The target was a 16S rRNA (adenine(1518)-N(6)/adenine(1519)-N(6))-dimethyltransferase from Alphaproteobacteria, possibly just one domain of it: MAMSVPRLAFTPPPKVESAIVYLEDRADRFEDLSGLEHITAIAFGQRRKMLRASLKSLGNGEAILEAAGIDPSARPETISPEGFFALTRAWRSAQGGLAV

The starting binder was an antibody Fv: VH: EVQLVESGPALVKPTQTLTLTCSFSGFSLSTSGVYLSWIRQPPGKALEWLALIYYAGDSDYITYSSSLKTRLTISKDTSKSQVVLTMTNMDPVDTATYYCARRLVGGPGSGAGLDLWGRGTLVTVSS VL: QPVLTQPPSASGTPGQRVTISCSGSSSNIGVYWVSWYQQVPGTAPKLLIYGNNKRPSGVPDRFSGSKSATSASLAISGLQSEDEADYYCAAVDDSGTEYYVFGGGTKLTVL

Structure prediction before any mutation:
Amino acid sequence: MAMSVPRLAFTPPPKVESAIVYLEDRADRFEDLSGLEHITAIAFGQRRKMLRASLKSLGNGEAILEAAGIDPSARPETISPEGFFALTRAWRSAQGGLAV
Amino acid sequence: EVQLVESGPALVKPTQTLTLTCSFSGFSLSTSGVYLSWIRQPPGKALEWLALIYYAGDSDYITYSSSLKTRLTISKDTSKSQVVLTMTNMDPVDTATYYCARRLVGGPGSGAGLDLWGRGTLVTVSS
Amino acid sequence: QPVLTQPPSASGTPGQRVTISCSGSSSNIGVYWVSWYQQVPGTAPKLLIYGNNKRPSGVPDRFSGSKSATSASLAISGLQSEDEADYYCAAVDDSGTEYYVFGGGTKLTVL
């Protein structure tokens, strides 16, 4: 597996574990595995909180969700791999915008 | 073809437990990001959200209105394509039209709105 | 008091533009998407606006939504007699447990 998602609970509920495994399986084709690992670690890190809450530590999580078109009330286990790719791209774009 | 239909008693006496059933067709609660909610509306008054359920693995994620949570239980029966709400200790102030409604979150067609509503069922609580 | 505050009534004449406001807080409208519902008396609510400003298929483009800070607005241009209805805003609220809150509703009268 090219990327891993931390398990916050000692044993995640089966649906959350299945969603994590599904995302990890699809990540092989994504151009920015380190970014994806960072975003997913944060998103899954708070026991399946709403993404708005779990991405708060990014400082710009609300803007990233808006740019990616992701419902801030969604929980990470409901987000498709494509949704996480969009979140990761939005996050990287916000970082890359430093050059004006 | 895609629809929700509420059913239950039209009249309930105070202190009794209300049981409402939402029968759905044309979609699955096993699909990621499909939330089913119960909402009520007392005659001439505003909409009030009561509870939601969605499938989150082998267990369901469930949330209740904080003011009513001690009186509410929501469950699903996937084999019958139904969601059931029970509300204990009914009182005349609980007289309302009860709706079930679908909300799509995080998946294809995600928009965070209640895009599908049942016709509602009026429940009168009368002594 | 409703968590989201709307004026109890609004009015306009056919062809006018009217707006309905919805005031919330940093625990709901400030951070979550707003939706709007139209309810013709005697019927179930119908989704009018979702995702702050998006229209479902079949909703005319004279209906529009917007959001700024902790407030949202529904605008109806080219007002028509069939627009006479109750209008509700709604959003997720996270000040306690996760739940979906509605505004108190606005009765729109077409004069």
């Amino acid at each position: 597996m090219a990327m891993s998602v931390p398990r916050l609970a000692f044993t995640p509920p089966p649906k959350v574990e299945s969603a994590i495994v599904y995302l990890e399986d699809r990540a092989d084709r994504f151009e920015d595995l380190s970014g994806l690992e960072h975003i997913t670690a944060i998103a899954f890190g708070q026991r399946r909180k709403m993404l708005r809450a779990s991405l708060k530590s990014l400082g710009n999580g609300e803007a990233i969700l808006e740019a990616a078109g992701i419902d801030p009330s969604a929980r990470p286990e409901t987000i498709s791999p494509e949704g996480f790719f969009a979140l990761t791209r939005a996050w990287r774009s916000a970082q890359g915008g430093l050059a004006v | 073809e895609v629809q929700l239909v509420e059913s239950g008693p039209a009249l309930v006496k105070p202190t009794q437990t209300l049981t409402l059933t939402c029968s759905f067709s044309g979609f699955s609660l096993s699909t990621s990001g499909v939330y089913l909610s119960w909402i009520r509306q007392p005659p001439g008054k505003a909409l009030e959200w009561l509870a939601l359920i969605y499938y989150a693995g082998d267990s369901d994620y469930i949330t209740y209105s904080s003011s009513l949570k001690t009186r509410l239980t929501i469950s699903k029966d996937t084999s019958k394509s139904q969601v059931v709400l029970t509300m204990t200790n009914m009182d005349p102030v609980d007289t309302a039209t009860y709706y079930c409604a679908r909300r799509l979150v995080g998946g294809p067609g995600s928009g965070a709105g209640l895009d599908l509503w049942g016709r509602g069922t009026l429940v009168t609580v009368s002594s | 008091q409703p968590v989201l505050t709307q004026p109890p009534s609004a009015s306009g004449t056919p062809g006018q533009r009217v707006t309905i406001s919805c005031s919330g807080s940093s625990s709901n409208i400030g951070v979550y998407w707003v939706s709007w519902y139209q309810q013709v008396p005697g019927t179930a609510p119908k989704l009018l606006i979702y995702g702050n400003n998006k229209r479902p298929s079949g909703v005319p483009d004279r209906f529009s939504g917007s959001k700024s800070a902790t407030s949202a607005s529904l605008a109806i241009s080219g007002l028509q007699s069939e627009d006479e209805a109750d209008y509700y805003c709604a959003a997720v609220d996270d000040s306690g447990t996760e739940y979906y809150v509605f505004g108190g509703g606005t009765k729109l009268t077409v004069l």

The site centred on target Gly69 to Ser80, a mostly loop stretch, with Met50 and Arg52 alongside. Binder residues are marked HC (heavy chain) or LC (light chain) and numbered sequentially along each chain; unmarked residues are the target's. All structures and binding outcomes here are predictions, with no experiments behind them.

## Mutant 1: HC Y61H and LC E98N

The HC Y61H, LC E98N variant was predicted to bind far more weakly than the starting design, the running best at this point. HC Tyr61, in CDR-H2, had lain against Arg75 and hydrogen-bonded to it, while LC Glu98 had no stable contact. The mutant could not be placed reliably. Histidine's shorter reach may have broken the Arg75 interaction, though the mutations were not separated.

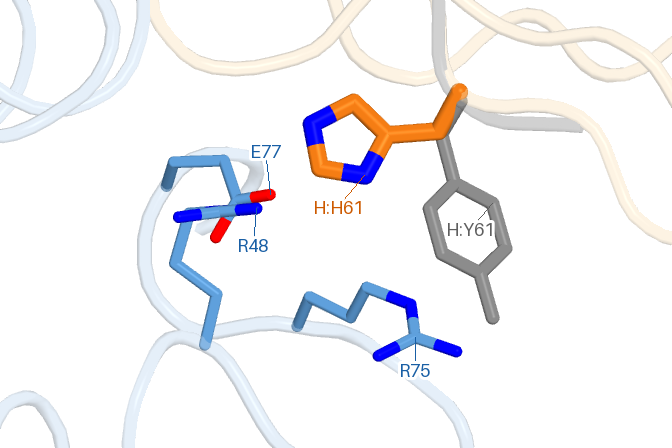
HC Y61H is overlaid on the earlier pose near Arg48, Arg75 and Glu77, with the old side chain gray, the new one orange and target residues blue. Throughout, dashed lines are the polar contacts of just the one model drawn; only those that persist from model to model count as bonds in the text.

## Mutant 2: HC V105R and LC E98Q

Our calculations indicated that HC V105R with LC E98Q strongly disfavored complex formation, leaving no dependable pose. HC Val105, in CDR-H3, had rested on Ala74, a small nonpolar contact that a long, charged arginine might fit poorly. LC Glu98 also lost its charge, so either mutation could have been responsible.

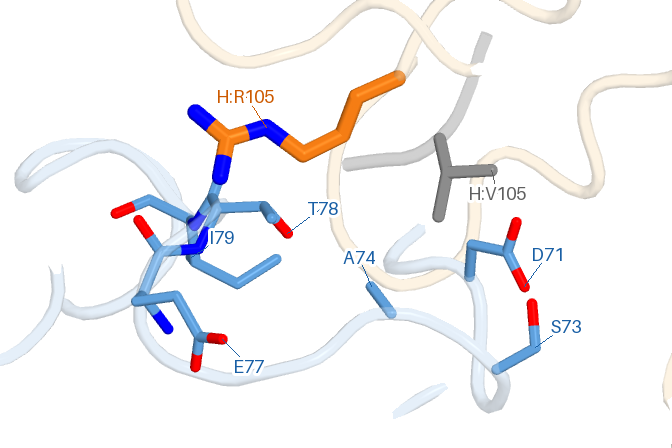
HC V105R is overlaid on the earlier pose near Asp71, Ser73, Ala74 and Thr78.

## Mutant 3: HC Y35R and HC A56Q

HC Y35R with HC A56Q was likely very detrimental to binding relative to the running best. HC Tyr35 had only grazed Ser73 and Arg75, and HC Ala56 had sat against Lys15. With no trustworthy pose, repulsion from Arg75 and crowding by the larger glutamine remained guesses.

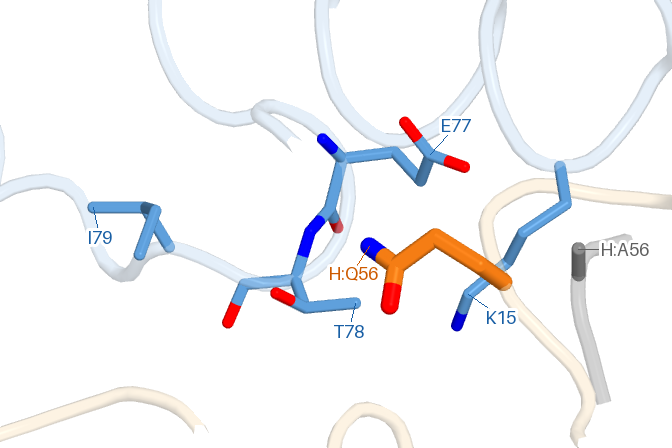
HC A56Q is overlaid on the earlier pose near Lys15, Glu77, Thr78 and Ile79.

## Mutant 4: HC Y54F and HC Y55F

With HC Y54F and HC Y55F, the binder may well have bound less avidly, and its modelled placement became uncertain. HC Tyr54 had leaned on Arg75 and Thr78 and hydrogen-bonded to Glu77; HC Tyr55 had merely brushed Lys15. Phenylalanine keeps the ring but lacks the hydroxyl, making the Glu77 bond the likelier loss.

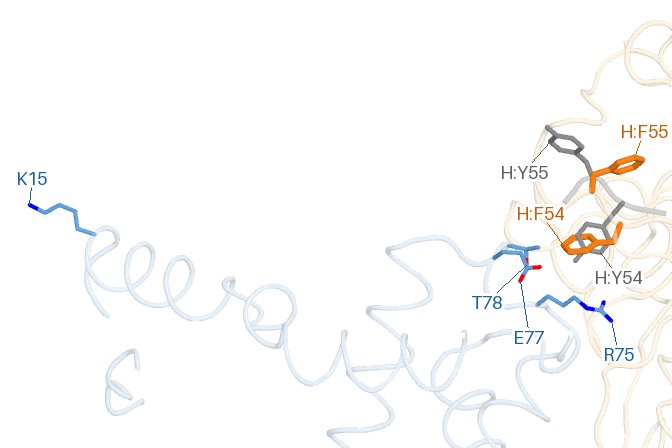
HC Y54F and HC Y55F are shown with Lys15, Arg75, Glu77 and Thr78.

## Mutant 5: HC D58E and LC Y99Q

Predicted engagement of the target by the HC D58E, LC Y99Q variant intensified, and it became the running best. HC Asp58 had just skimmed Pro14 and Lys15, whereas glutamate, one methylene longer, settled against Pro14. LC position 99 made no lasting contact either way. Meanwhile HC Arg103 lost its salt bridge to Asp71 and its hydrogen bond to Ser73, so the contacts did not fully explain the gain.

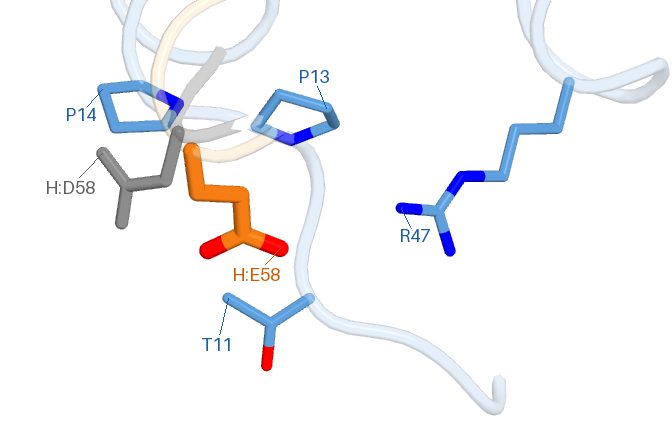
HC D58E is shown in the new pose near Thr11, Pro13, Pro14 and Arg47.

## Mutant 6: HC Y54Q and LC W33I

Computed binding of the HC Y54Q, LC W33I variant was far weaker than that of the running best, and no convincing pose emerged. HC Tyr54 had bonded to Glu77, and LC Trp33, in CDR-L1, had covered Gly69, Ile70, Asp71 and Pro72. A flat indole suits such an exposed stretch of chain, which isoleucine probably could not span, although losing the tyrosine might have sufficed.

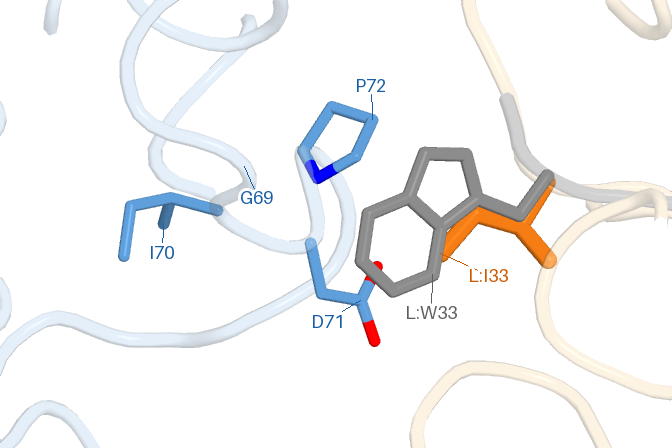
LC W33I is overlaid on the earlier pose beside Gly69, Ile70, Asp71 and Pro72.

## Mutant 7: HC A56Q and LC V31I

The calculations indicated that HC A56Q with LC V31I strongly disfavored the complex. HC Ala56 had lightly touched Pro13 and Lys15, and LC Val31 had contacted Arg52 and Glu62. The mutant had no reliable pose to inspect. HC A56Q had also featured in mutant 3, which cast suspicion on it without isolating it.

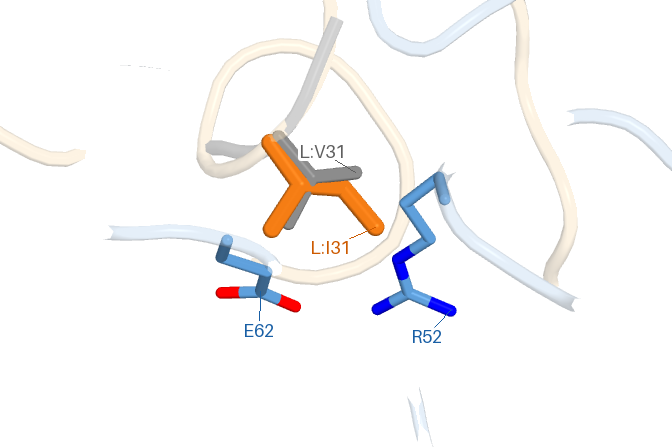
LC V31I is overlaid on the earlier pose near Arg52 and Glu62.

## Mutant 8: HC V105I and LC W33T

Relative to the running best, HC V105I with LC W33T was likely very harmful to binding, and it gave no credible pose. Isoleucine added just one carbon where HC Val105 had met Ala74. Threonine removed the whole ring system that had lain over Gly69 to Pro72, which seemed the more probable cause.

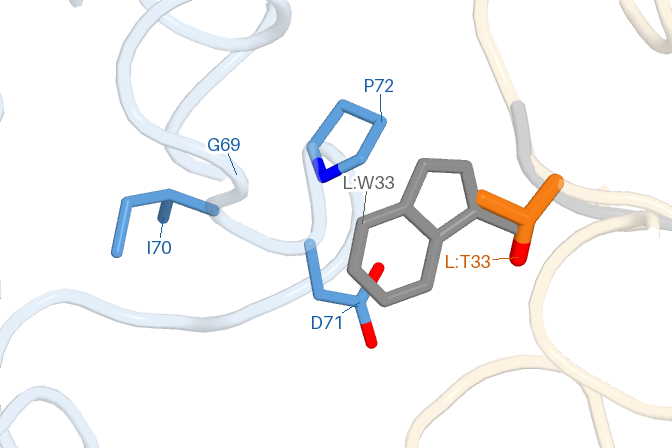
LC W33T is overlaid on the earlier pose beside Gly69, Ile70, Asp71 and Pro72.

## Mutant 9: HC S59Q and HC D60L

Carrying HC S59Q and HC D60L, the binder was expected to bind less avidly. Neither position held a steady contact before or after, but their neighbours suffered: HC Glu58 left Pro14, and HC Tyr61 lost both its packing and its hydrogen bond with Arg75. HC Arg103 regained its bond to Ser73, apparently without compensating. The pair may have reshaped CDR-H2.

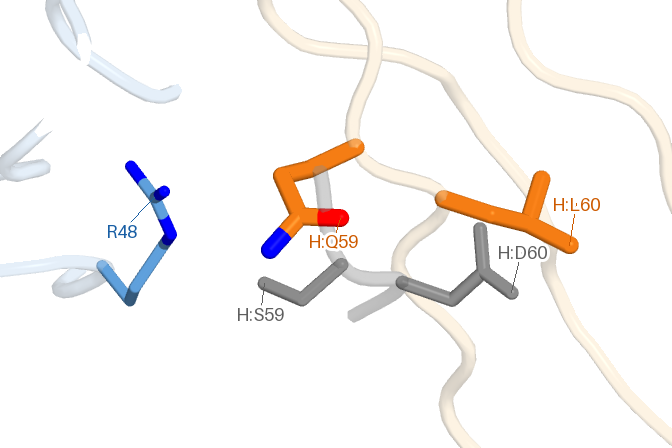
HC S59Q and HC D60L are shown with Arg48.

## Mutant 10: HC Y54R

Modelled engagement by the HC Y54R variant waned sharply, and the binder could not be positioned with confidence. This single mutation removed the tyrosine that had hydrogen-bonded to Glu77. Arginine could in principle pair with that glutamate, but the position seemed to need a hydroxyl presented on a rigid ring, which phenylalanine and glutamine also lacked.

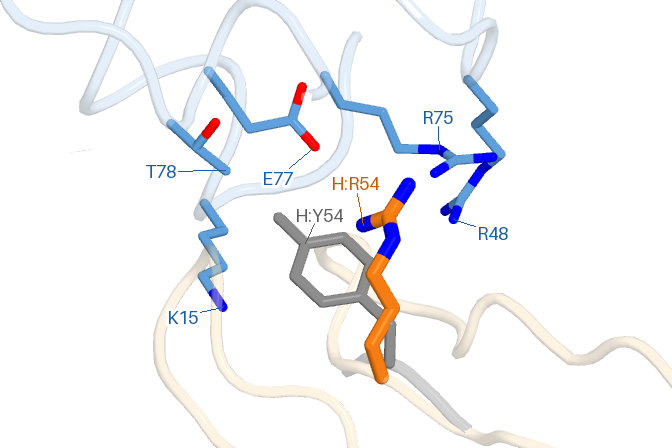
HC Y54R is overlaid on the earlier pose near Arg48, Arg75, Glu77 and Thr78.

## Mutant 11: HC S32A and LC V31R

For the HC S32A, LC V31R variant, predicted binding was stronger than that of the running best, which it replaced. HC Ser32 had hydrogen-bonded to the Glu77 backbone; alanine only brushed Glu77 and Thr78. LC Val31 had met Arg52 and Glu62, while arginine lay against Arg52, bringing two positive charges together. Arginines can stack, but these contacts offered no clear reason for the improvement, and neither mutation could be credited alone.

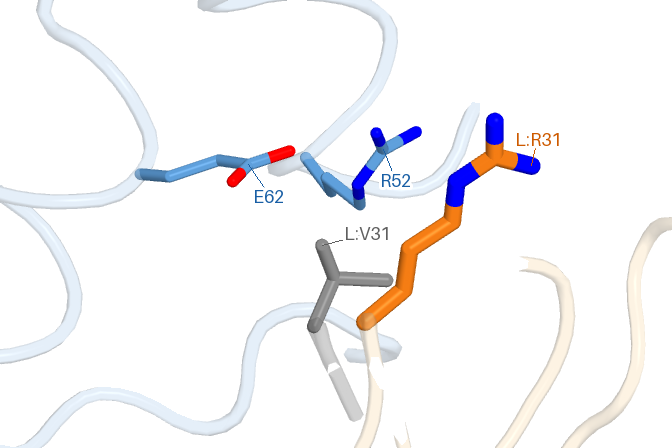
LC V31R is shown with Arg52 and Glu62.

## Mutant 12: HC G107A

Our calculations indicated that HC G107A favored complex formation, making this the new running best. The glycine had grazed Thr78, and the alanine made only light contact with Gly69, Ile70 and Ser80.

The larger changes lay elsewhere. HC Gly106 gained a main-chain hydrogen bond with the Ser80 backbone, HC Tyr35 settled on Thr78, and HC Ala56 met Glu77. In exchange, Arg75 lost its bond to HC Tyr35 and its packing with HC Tyr54, and the salt bridge from LC Asp94 to Arg52 disappeared. Alanine restricts backbone motion, so it may have steadied glycine-rich CDR-H3 in a shape suited to Ser80.

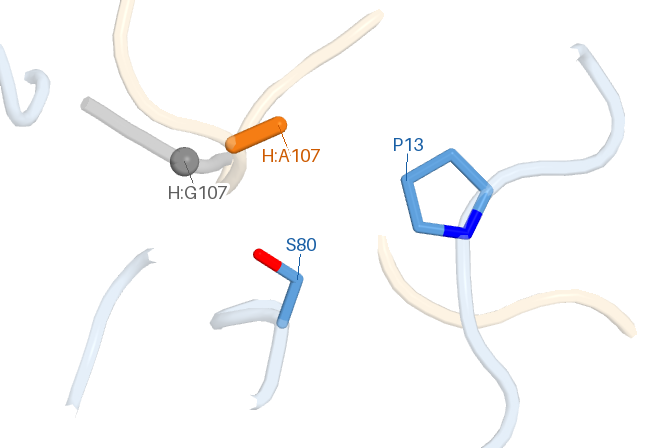
HC G107A is shown in the new pose with Pro13 and Ser80.

## Mutant 13: HC S59W and HC Y61S

HC S59W with HC Y61S was likely highly detrimental to binding compared with the running best. HC Ser59 had skimmed Arg48, and tryptophan instead lay against Pro14 and Lys15. Serine at HC position 61 gave up the tyrosine's hold on Arg75 and only grazed Lys15. HC Ala56 traded Glu77 for Lys15, while HC Tyr35 lost packing with Thr78 and HC Tyr54 with Glu77. The new contacts apparently could not replace those on the central loop.

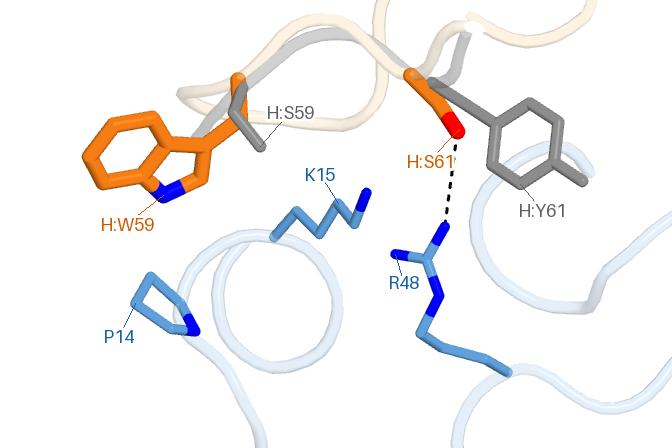
HC Y61S and HC S59W are shown in the new pose with Pro14, Lys15 and Arg48.

## Mutant 14: HC Y54R and HC Y61F

With HC Y54R and HC Y61F, the binder was predicted to bind much less avidly, without a settled pose. HC Tyr54 had bonded to Glu77 and rested on it and Thr78, while HC Tyr61 had held Arg75. Both hydroxyls were now gone, though mutant 10 suggested that HC Y54R alone could account for the drop.

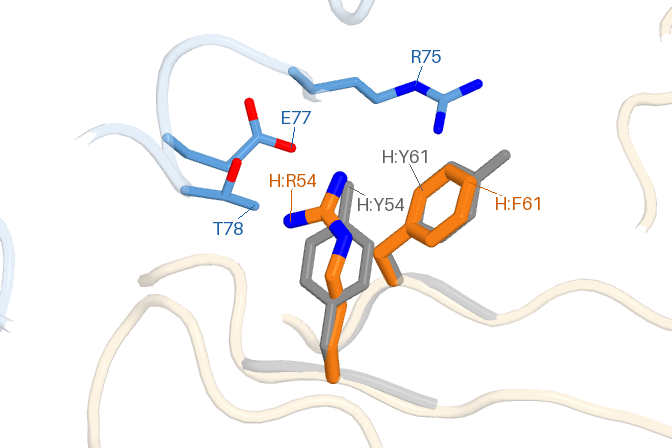
HC Y54R and HC Y61F are overlaid on the earlier pose near Arg75, Glu77 and Thr78.

## Mutant 15: HC Y54R and LC R31V

Computed engagement by the HC Y54R, LC R31V variant fell steeply, again leaving the placement unresolved. Restoring LC Val31 removed the positive charge beside Arg52, but any relief did not offset the damage, which presumably came from losing HC Tyr54 at Glu77 and Thr78.

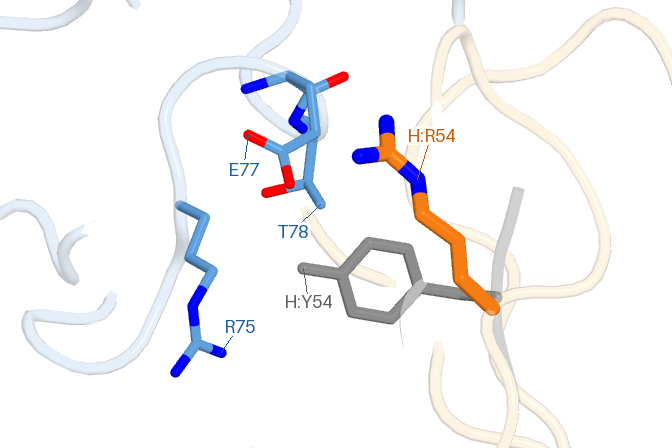
HC Y54R is overlaid on the earlier pose near Arg75, Glu77 and Thr78.

## Mutant 16: HC A56D and HC Y61F

The HC A56D, HC Y61F variant had weaker predicted binding than the running best. Where HC Ala56 had nestled against Glu77, aspartate put one negative charge near another. HC Phe61 still lay against Arg75 but no longer hydrogen-bonded to it. HC Tyr54 also lost its packing with Glu77, and HC Gly106 its bonds to Ser80. Repulsion and the missing hydroxyl could both have contributed.

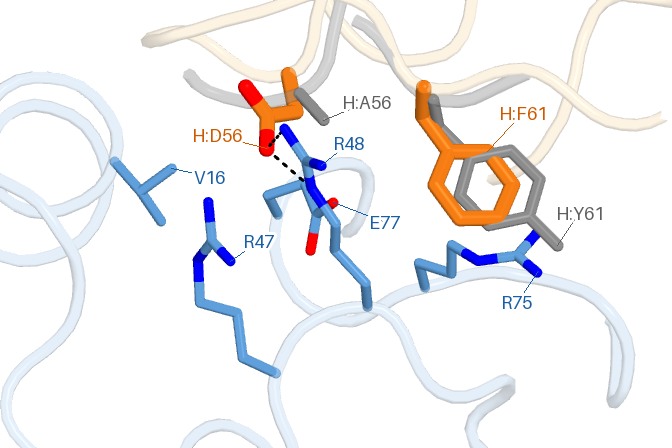
HC A56D and HC Y61F are shown in the new pose near Arg47, Arg48, Arg75 and Glu77.

## Mutant 17: HC G106W

The calculations indicated that HC G106W disfavored complex formation. Tryptophan kept the glycine's backbone bonds to Ser80 and added contacts with Pro13, Pro14, Ala19, Tyr22 and Thr78 to Pro81. However, the pose shifted. HC Thr31, HC Val34 and HC Tyr55 picked up Lys15, Pro13 and Glu17 respectively, while HC Ala32 left Thr78 and HC Pro108 left Ile70. Accommodating the bulky ring may have cost more than its extra surface returned.

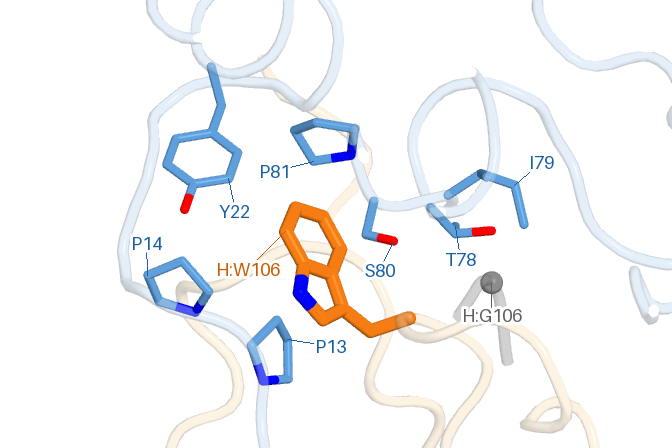
HC G106W is shown in the new pose near Pro13, Pro14, Tyr22 and Thr78 to Pro81.

## The resulting design and the target's preferences

The overall best was mutant 12, carrying HC S32A, D58E and G107A with LC V31R and Y99Q. Its predicted binding was far better than the start's, with moderate confidence in the interface: VH: EVQLVESGPALVKPTQTLTLTCSFSGFSLSTAGVYLSWIRQPPGKALEWLALIYYAGESDYITYSSSLKTRLTISKDTSKSQVVLTMTNMDPVDTATYYCARRLVGAPGSGAGLDLWGRGTLVTVSS VL: QPVLTQPPSASGTPGQRVTISCSGSSSNIGRYWVSWYQQVPGTAPKLLIYGNNKRPSGVPDRFSGSKSATSASLAISGLQSEDEADYYCAAVDDSGTEQYVFGGGTKLTVL

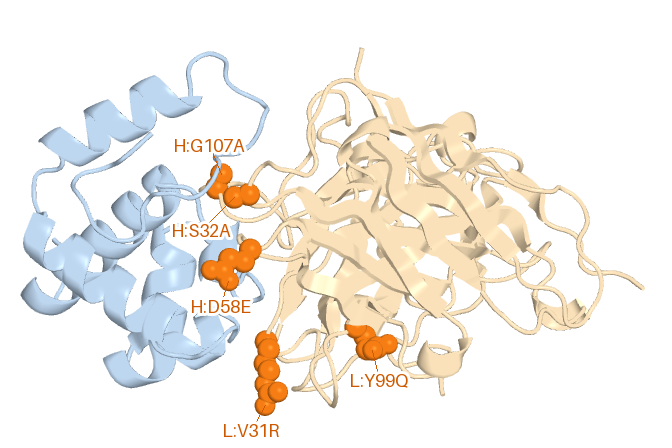
The final complex is shown with the target pale blue, the binder pale orange and the mutated side chains as orange spheres.

The predictions favored aromatics along the target's central loop: HC Tyr54 bonding to Glu77, HC Tyr61 holding Arg75, and LC Trp33 covering Gly69 to Pro72. The evidence was firmest for HC Tyr54, since the other two were only replaced in pairs. HC Tyr35 on Thr78 and LC Tyr32 against Met50, Arg52, Pro72 and Ser73 completed the set, and LC Glu98 ended up salt-bridged to Arg75.

Small residues suited the rest. HC Ala32 met Thr78, HC Ala56 met Glu77, and HC Val105 met Ala74. In CDR-H3, alanine was preferred over glycine at HC position 107, while HC Gly106 and HC Gly109 bonded backbone to backbone with Ser80 and Gly69, and HC Pro108 contacted Ile70, Glu82 and Gly83.

The models argued against replacing those key aromatics or dropping the hydroxyls of HC Tyr54 and HC Tyr61, against acid or extra bulk at HC position 56, and against tryptophans that reached toward Pro14 at the expense of the central loop.